# Interface edits in a nanobody designed against a Rieske domain-containing protein

The target was a Rieske domain-containing protein from Pseudomonadota.

Target sequence: MNTERLLCALDDLPDGGSRGMLREGLDDRLCVVRQGDDVFVWLNDCPHEHRPMEYRQDRFLSGDGRHIVCYAHSAHFDIRTGRCFAGPCIGQRLTKVPALVANGKVWIPVELPSIFD

Starting nanobody (VHH), numbered sequentially rather than by an antibody scheme: QLQLQESGPGLVKPSETLSLTCTVSGGSVTEDEVHWGWIRQPPGKGLEWIGHILYGVGAFYNPSLENRVTISVDTSKNQFSLKLSSVTAADTAVYYCARHEIYDPDSEHRGQGTLVTVSS

The two are predicted to dock like this:
């Protein structure tokens, strides 16, 4: 479809891990999490202060790999829903980027969601 | 064994600056991936997060207090500090310093707390 773009190969993502994607300068636009054959894609934008969530490249997950973490305020988010459940932004959500995993590839919309929508 | 000990005046006059120090033993204020922070509990109310500092990166504050609060580190003394300016009676609380691992939401280690009363 001409409304979707190839983001990466599934094998480019560490299983049980995370990566930043679509780098702009020193920051990545996307937080990408892989769990087996599932991929969850979020804008790299903490809803509390609209800042990148990682302070080390590609490090978005808690130590046990179960949560997405914004380092600035220790906000913890559910990987599947993007809902904040710990830290100062409880009840807020990450902005989802719909992703399709097919034939070992990860596809996303050409036009990304805006944090202002 | 990690220990955090608050110190500072227990009485502060309105409009002045509340100043507290947390002395860390059994660990280092330069530890990576750790927030060194301050929380408080006003009488009869719940805990309120004031802010914290990540060594080498900077400090992050509760937006409701950010215009009045400064948190800093003294690595030579292995201490971190709180300054809260322009205090009122609403700032009367038990103040705790705390260590929190950024990537573990259940990792808080808190000092014993110190009561600070704002009164003329």
């Amino acid at each position: 479809m001409n409304t979707e773009r190839l983001l990466c190969a599934l094998d480019d993502l560490p299983d049980g891990g995370s990566r930043g994607m679509l780098r702009e300068g020193l920051d990545d636009r996307l937080c990408v999490v892989r769990q087996g054959d599932d991929v969850f894609v979020w804008l790299n934008d903490c809803p509390h202060e609209h800042r990148p969530m990682e302070y080390r490249q590609d490090r978005f997950l808690s130590g046990d790999g179960r949560h997405i973490v914004c380092y600035a305020h220790s906000a913890h988010f559910d990987i599947r829903t993007g809902r904040c459940f710990a830290g100062p932004c409880i009840g807020q959500r990450l902005t989802k980027v719909p992703a399709l995993v097919a034939n070992g590839k990860v596809w996303i919309p050409v036009e990304l969601p805006s944090i202002f929508d | 064994q990690l220990q955090l000990q608050e110190s500072g005046p227990g009485l502060v006059k309105p409009s002045e600056t509340l100043s507290l120090t947390c002395t860390v033993s059994g660990g280092s204020v330069t530890e990576d991936e750790v927030h060194w922070g301050w929380i408080r509990q006003p009488p009869g109310k719940g805990l309120e997060w004031i802010g914290h500092i990540l060594y080498g990166v900077g400090a992050f504050y509760n937006p409701s207090l950010e215009n009045r609060v400064t948190i800093s580190v003294d690595t030579s003394k292995n201490q971190f500090s709180l300054k809260l300016s322009s205090v009122t009676a609403a700032d009367t609380a038990v103040y705790y310093c705390a260590r929190h691992e950024i990537y573990d939401p259940d990792s808080e280690h808190r000092g014993q707390g110190t009561l600070v009363t704002v009164s003329s």

All structures and changes in binding described here came from computation, and none was measured.

## CDR3 and its target contacts

The first candidate combined D32E and Y103G, which in the starting design appeared highly unfavorable to predicted binding. Binder Asp32, in CDR1, had formed a hydrogen bond with target Tyr55 and a salt bridge with target Arg56. Binder Tyr103, in CDR3, had rested against target Tyr55, Arg59, Ser62 and Val69, with a main-chain hydrogen bond to Gly63. The edited nanobody could not be placed reliably, and the loss could not be assigned to either edit alone. The starting design remained the baseline.

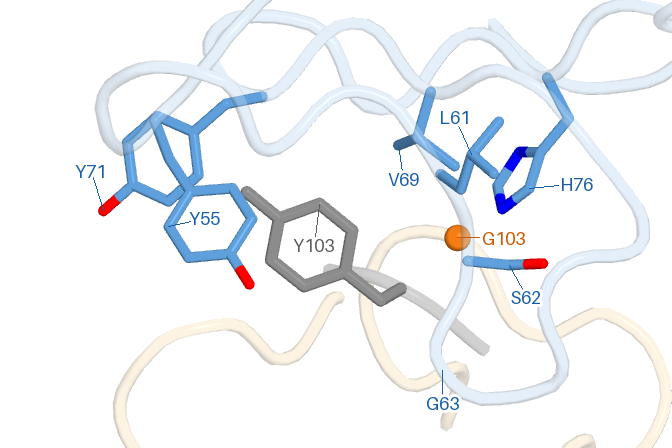
Y103G is shown with the old side chain in gray, the new residue in orange and target residues, including Tyr55, Ser62, Gly63 and Val69, in blue. Each close-up shows one of several predicted models, with close polar atoms joined by dashes; the discussion ignores those that don't recur across predictions.

Modelling indicated that I102T greatly weakened the interface. Binder Ile102, also in CDR3, had lain against target Tyr71 while its backbone hydrogen-bonded to target His76. No dependable complex emerged with threonine, which keeps the branching of isoleucine but is smaller and more polar. It may have covered the aromatic ring less well, and the edit was dropped.

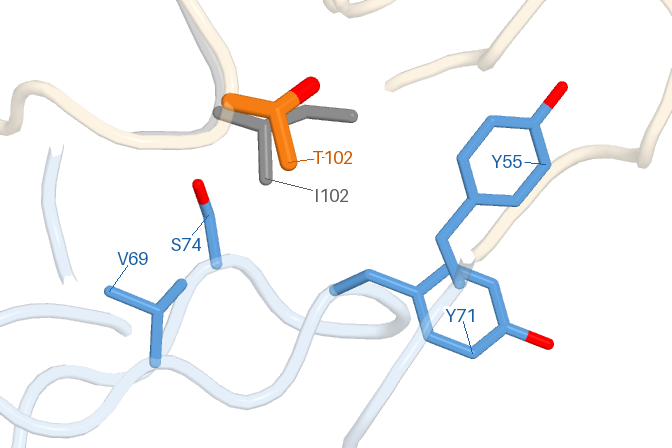
I102T is shown with target Tyr55, Val69, Tyr71 and Ser74.

The candidate carrying only Y103Q was predicted to bind the target much worse. Its position on the target was uncertain, so no new contacts could be described. Glutamine retains some of the reach of tyrosine, which suggested that the broad ring was what suited the site formed by target Tyr55, Arg59, Ser62 and Val69. The baseline was unchanged.

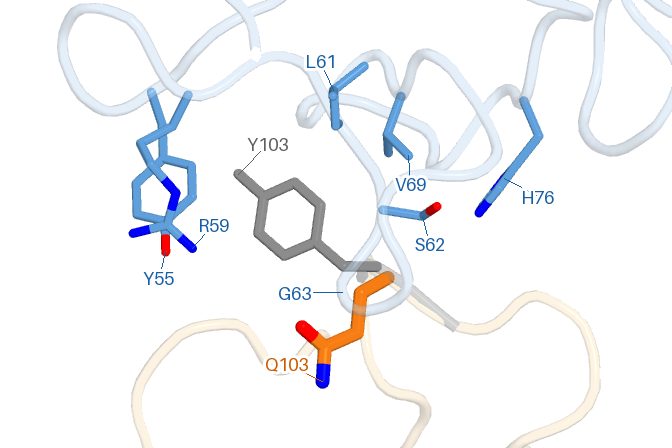
Y103Q is shown among target residues including Tyr55, Arg59, Ser62 and Val69.

After Y103Q together with D104S, the modelled interface was plausibly far less stable. Binder Asp104 had only grazed target His76, and again no trustworthy arrangement was found for the edited complex. Y103Q had been enough for a large loss by itself, and removing the neighboring charge did not rescue it. Neither edit was kept.

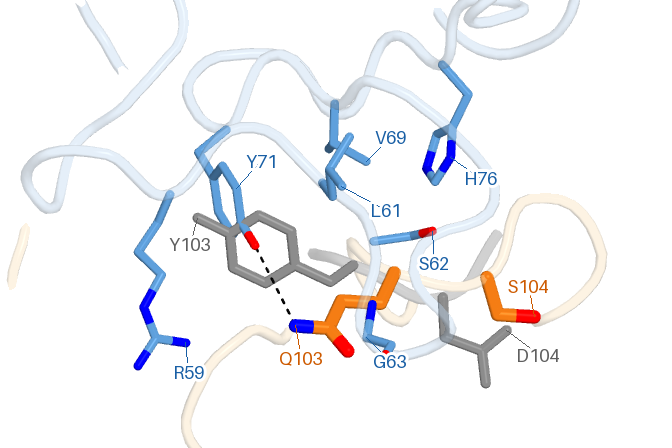
Y103Q and D104S are shown near target Arg59, Ser62, Gly63, Val69 and His76.

## CDR2 and the neighboring loops

Predicted affinity with F60L was essentially unaltered. Binder Phe60, in CDR2, had contacted target Tyr71, Ala72 and His73, whereas leucine reached only Ala72. Elsewhere, the backbone of binder Ile102 gained a hydrogen bond to target Ser74, while binder His35 lost its bond to that serine and binder Tyr103 lost its main-chain bond to target Gly63. The phenyl ring seemed dispensable, but its replacement offered no advantage and was not adopted.

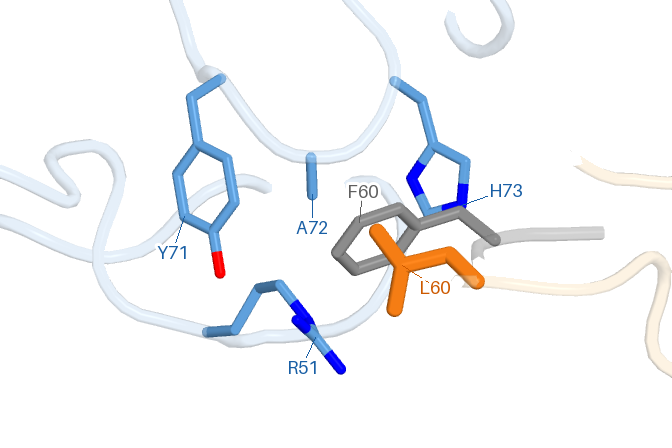
F60L is shown with target Arg51, Tyr71, Ala72 and His73.

Judged against the baseline, D32E with E33L conferred diminished predicted binding. In CDR1, binder Asp32 had engaged target Tyr55 and Arg56, and binder Glu33 had leaned on Tyr55 while forming salt bridges with target Arg56 and Arg59. The new complex was too uncertain to interpret. Leucine cannot pair with arginine, so lost charge complementarity was a reasonable explanation, although the longer acid at position 32 could also have contributed. Both edits were discarded.

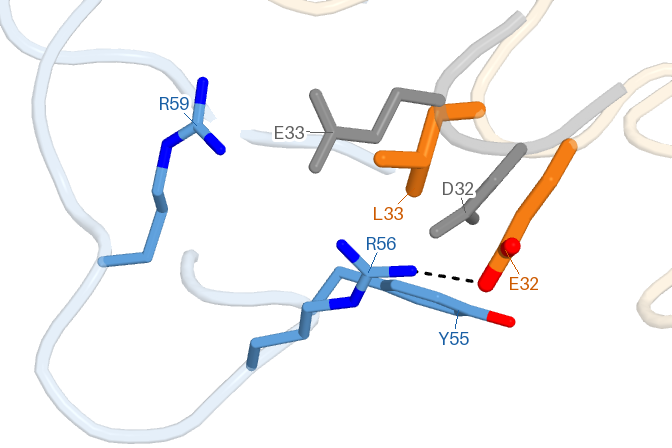
D32E and E33L are shown with target Tyr55, Arg56 and Arg59.

When placed in the baseline, V57L seemed inconsequential for predicted binding. Binder Val57, in CDR2, had only brushed target Tyr55 and Tyr71, and the longer leucine settled against both rings. The added contact brought no evident benefit, for reasons the structure did not reveal, and valine was retained.

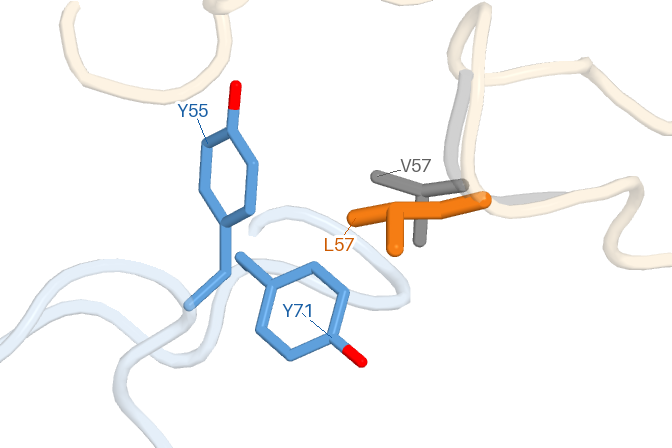
V57L is shown with target Tyr55 and Tyr71.

According to the model, F60N left the interface about as strong as before. Asparagine gave up the contact of binder Phe60 with target Tyr71, but stayed against target Ala72 and His73 and hydrogen-bonded to the Ala72 backbone. Binder Val57 now met Tyr71, and the backbone of binder Glu33 gained a hydrogen bond to target Tyr55. These gains may have offset the missing ring. The edit was not carried forward.

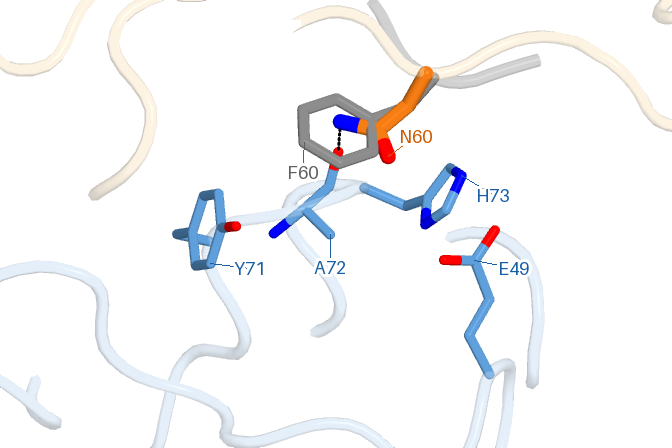
F60N is shown with target Glu49, Tyr71, Ala72 and His73.

Together, F60Y and Y103G gave a nanobody expected to bind the target much worse. No reliable binding geometry was obtained, so the contacts of binder Tyr60 were unknown. Glycine removed the ring that had filled the space beside target Tyr55 and Val69, and the earlier losses made it the likelier cause, but F60Y was not isolated. The pair was set aside.

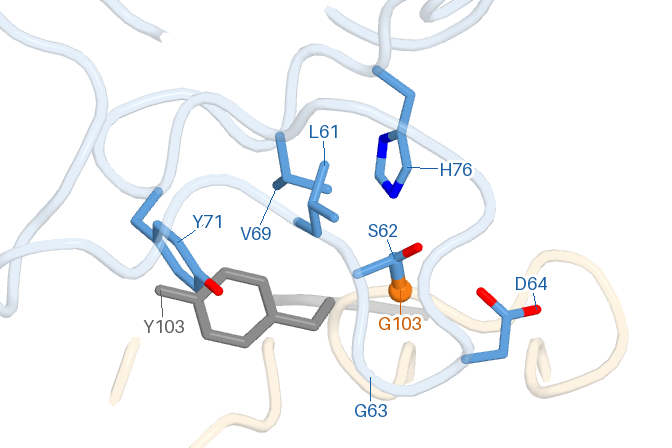
Y103G is shown near target Leu61, Ser62, Gly63 and Val69.

With F60Y and D104Y, the computed interface was plausibly more stable. Binder Tyr60 preserved the ring contacts with target Tyr71, Ala72 and His73 and added a hydrogen bond to Tyr71. Binder Tyr104 lay against target Gly63, whereas the aspartate had scarcely reached target His76. Glycine leaves the main chain exposed, which can suit a flat ring. Binder Glu33 also gained a backbone hydrogen bond to target Tyr55, and binder Val57 closed against target Tyr71. Neither edit could be credited separately, and both entered the new baseline.

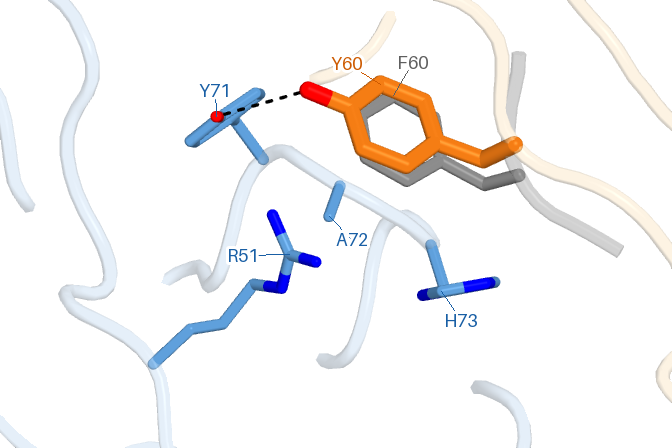
F60Y is shown with target Arg51, Tyr71, Ala72 and His73.

## Nonpolar contacts with the target's rings

For I102Q, predicted affinity was severely compromised. The contact of binder Ile102 with target Tyr71 and its backbone bond to target His76 gave way to a complex with no well-defined arrangement. Threonine and glutamine differ in length and shape but are both polar, which suggested a need for a hydrophobic side chain here. Isoleucine stayed.

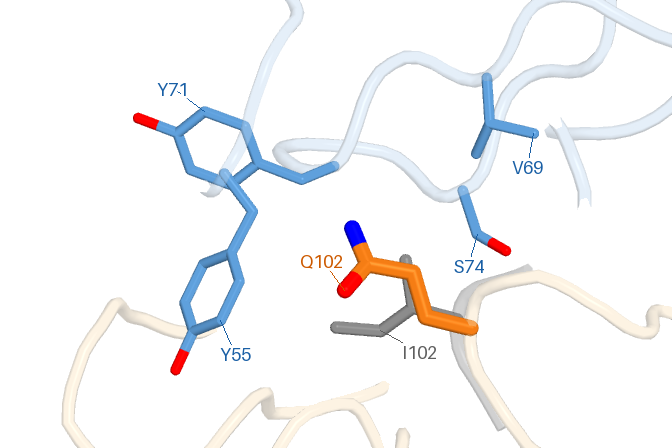
I102Q is shown with target Tyr55, Val69, Tyr71 and Ser74.

Relative to the baseline, L54S with P105M conferred greatly diminished binding in the prediction. Binder Leu54, in CDR2, had bridged target Tyr55 and Tyr71, whereas serine made no lasting contact. Target Tyr55 also lost its hydrogen bonds with binder Asp32 and Glu33 and its packing with binder Tyr103. In CDR3, binder Met105 kept the proline's contact with target His76 and extended to Phe85. The disruption around Tyr55 pointed to L54S as the probable cause, though it was not tested alone. Neither edit was retained.

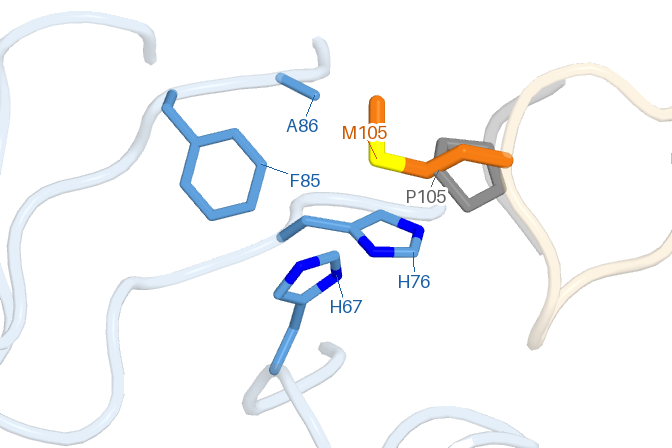
P105M is shown with target His67, His76, Phe85 and Ala86.

## CDR1 and the target's arginines

Introduced into the baseline, E33M appeared strongly unfavorable to computed binding. Binder Glu33 had made salt bridges with target Arg56 and Arg59 and a backbone hydrogen bond to target Tyr55, while methionine merely lay along Tyr55 and Arg56. Binder Val57 also lost contact with target Tyr71, as did binder Tyr103 with target Tyr55. Nonpolar packing apparently could not replace the charge pairing, and the edit was rejected.

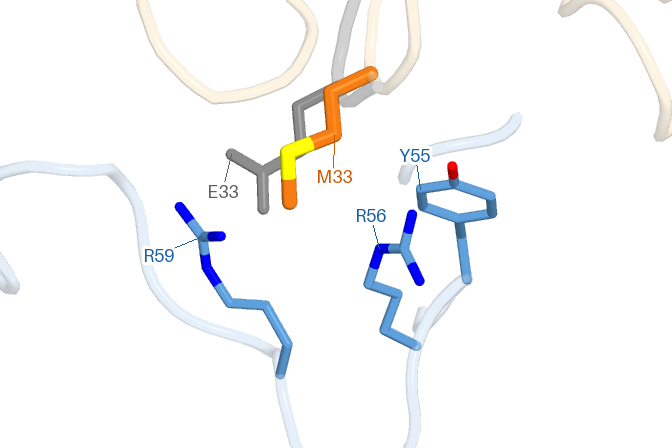
E33M is shown with target Tyr55, Arg56 and Arg59.

The model indicated that E33F weakened the interface. Phenylalanine kept the backbone hydrogen bond to target Tyr55 and rested against that residue, but the salt bridges were gone. Better preservation of the surrounding contacts may explain why the loss was smaller than with methionine. Every candidate lacking the negative charge at this position had fared worse, and binder Glu33 remained.

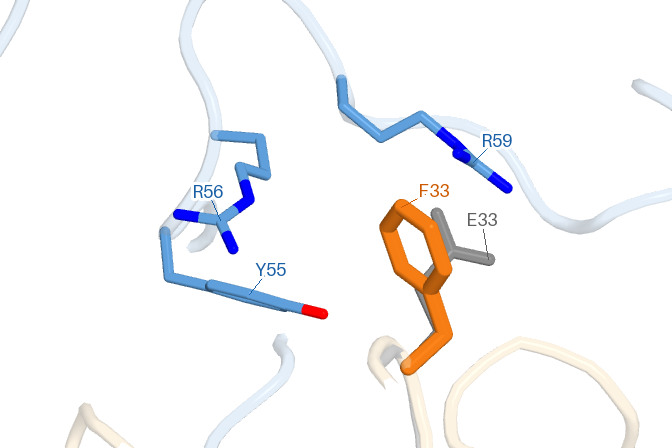
E33F is shown with target Tyr55, Arg56 and Arg59.

## The target's strands and adjoining loops

P105I was predicted to make the nanobody bind the target better. Binder Pro105 had contacted only target His76, whereas isoleucine covered His76, Phe85 and Ala86, all in strands of the target. The branched hydrocarbon probably buried more of this largely nonpolar patch, toward which methionine had also reached. The edit joined F60Y and D104Y in the baseline.

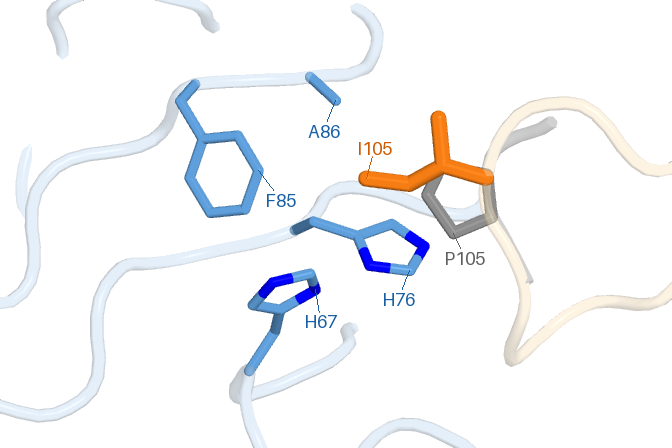
P105I is shown with target His67, His76, Phe85 and Ala86.

The predicted interface after D32P was plausibly less stable. Binder Asp32 had lain against target Tyr55, hydrogen-bonded to it and formed a salt bridge with target Arg56. Proline made only glancing contact with either. Loss of the carboxylate was the simplest explanation, although proline might also have constrained CDR1. The baseline kept aspartate.

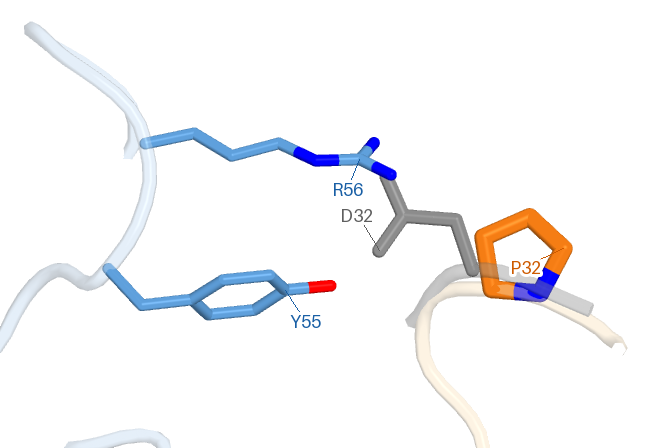
D32P is shown with target Tyr55 and Arg56.

With Y103R, computed affinity was heavily compromised. Like tyrosine, binder Arg103 contacted target Tyr55 and Ser62 and held the main-chain bond to Gly63, and it added hydrogen bonds to target Tyr55 and the Leu61 backbone. However, it lost the packing with target Val69 and Arg59 and brought a positive charge close to the latter. Binder Leu54 also lost contact with target Tyr71, and binder Glu33 traded its backbone bond to Tyr55 for packing. Repulsion and the missing ring probably outweighed the new hydrogen bonds, and the edit was dropped.

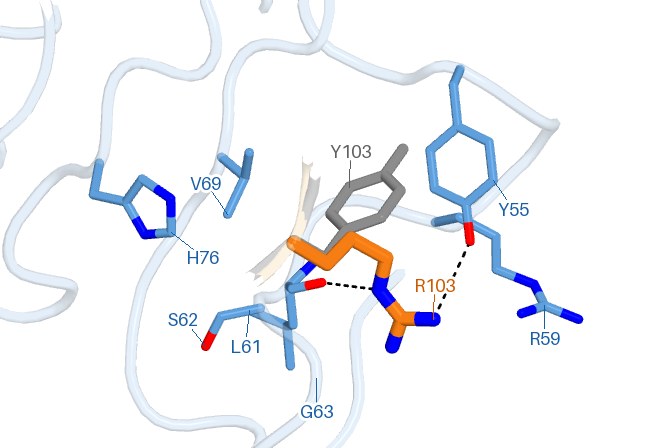
Y103R is shown near target Tyr55, Arg59, Leu61, Ser62, Gly63 and Val69.

Compared with the baseline, Y60W conferred improved predicted binding. Binder Tyr60 had contacted target Arg51, Tyr71, Ala72 and His73 and hydrogen-bonded to Tyr71. Tryptophan gave up that bond and the Arg51 contact but kept the rest, and binder His52 came to lie against target His73. The larger indole may have fitted this loop more closely, although the contacts alone did not fully explain the gain. The edit was kept.

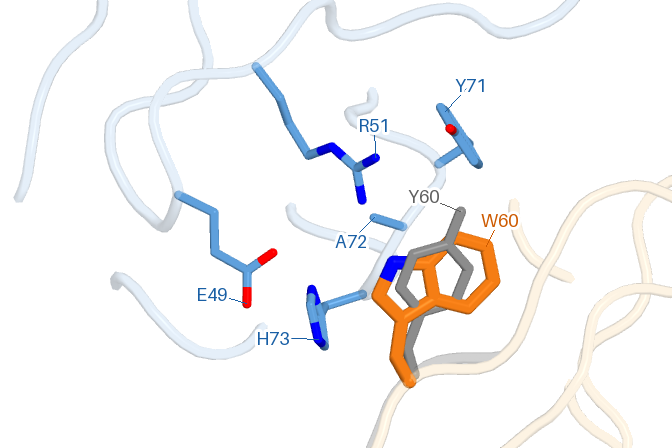
Y60W is shown with target Glu49, Arg51, Tyr71, Ala72 and His73.

## The interface as a whole

The best design of the series carried F60W, D104Y and P105I, and was predicted to bind far better than the starting nanobody.

Final sequence: QLQLQESGPGLVKPSETLSLTCTVSGGSVTEDEVHWGWIRQPPGKGLEWIGHILYGVGAWYNPSLENRVTISVDTSKNQFSLKLSSVTAADTAVYYCARHEIYYIDSEHRGQGTLVTVSS

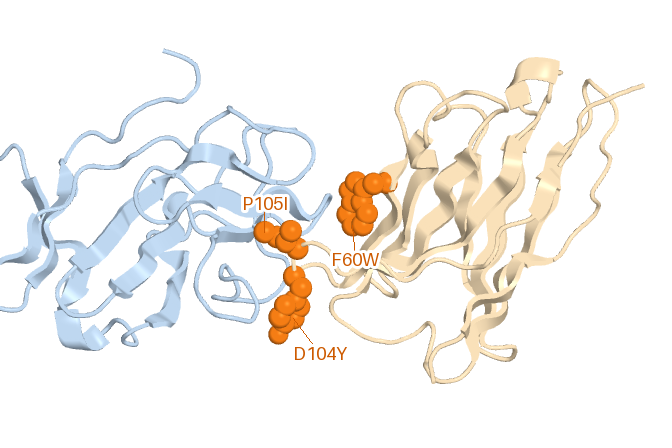
The final complex is shown with the target in pale blue, the binder in pale orange and the side chains that differ from the start as orange spheres.

The predictions favored a binder that surrounded target Tyr55 and Tyr71 with nonpolar and aromatic side chains. Binder Tyr103 and Ile102 were central, and Leu54 probably was too. Acidic residues at binder positions 32 and 33 were preferred opposite target Arg56 and Arg59. Binder His35 and His52, which hydrogen-bonded to the target backbone at Tyr71 and Ala72, and framework Trp49, beside target His73, were never varied.

At binder position 105, the predictions favored isoleucine, a hydrophobic residue able to span target His76, Phe85 and Ala86. Binder position 60 tolerated smaller residues but did best with tryptophan, while support for binder Tyr104 came only from a paired edit. The predictions argued against polar replacements for binder Ile102, removing the ring or adding positive charge at position 103, and exchanging either of the acids at positions 32 and 33 for a nonpolar residue.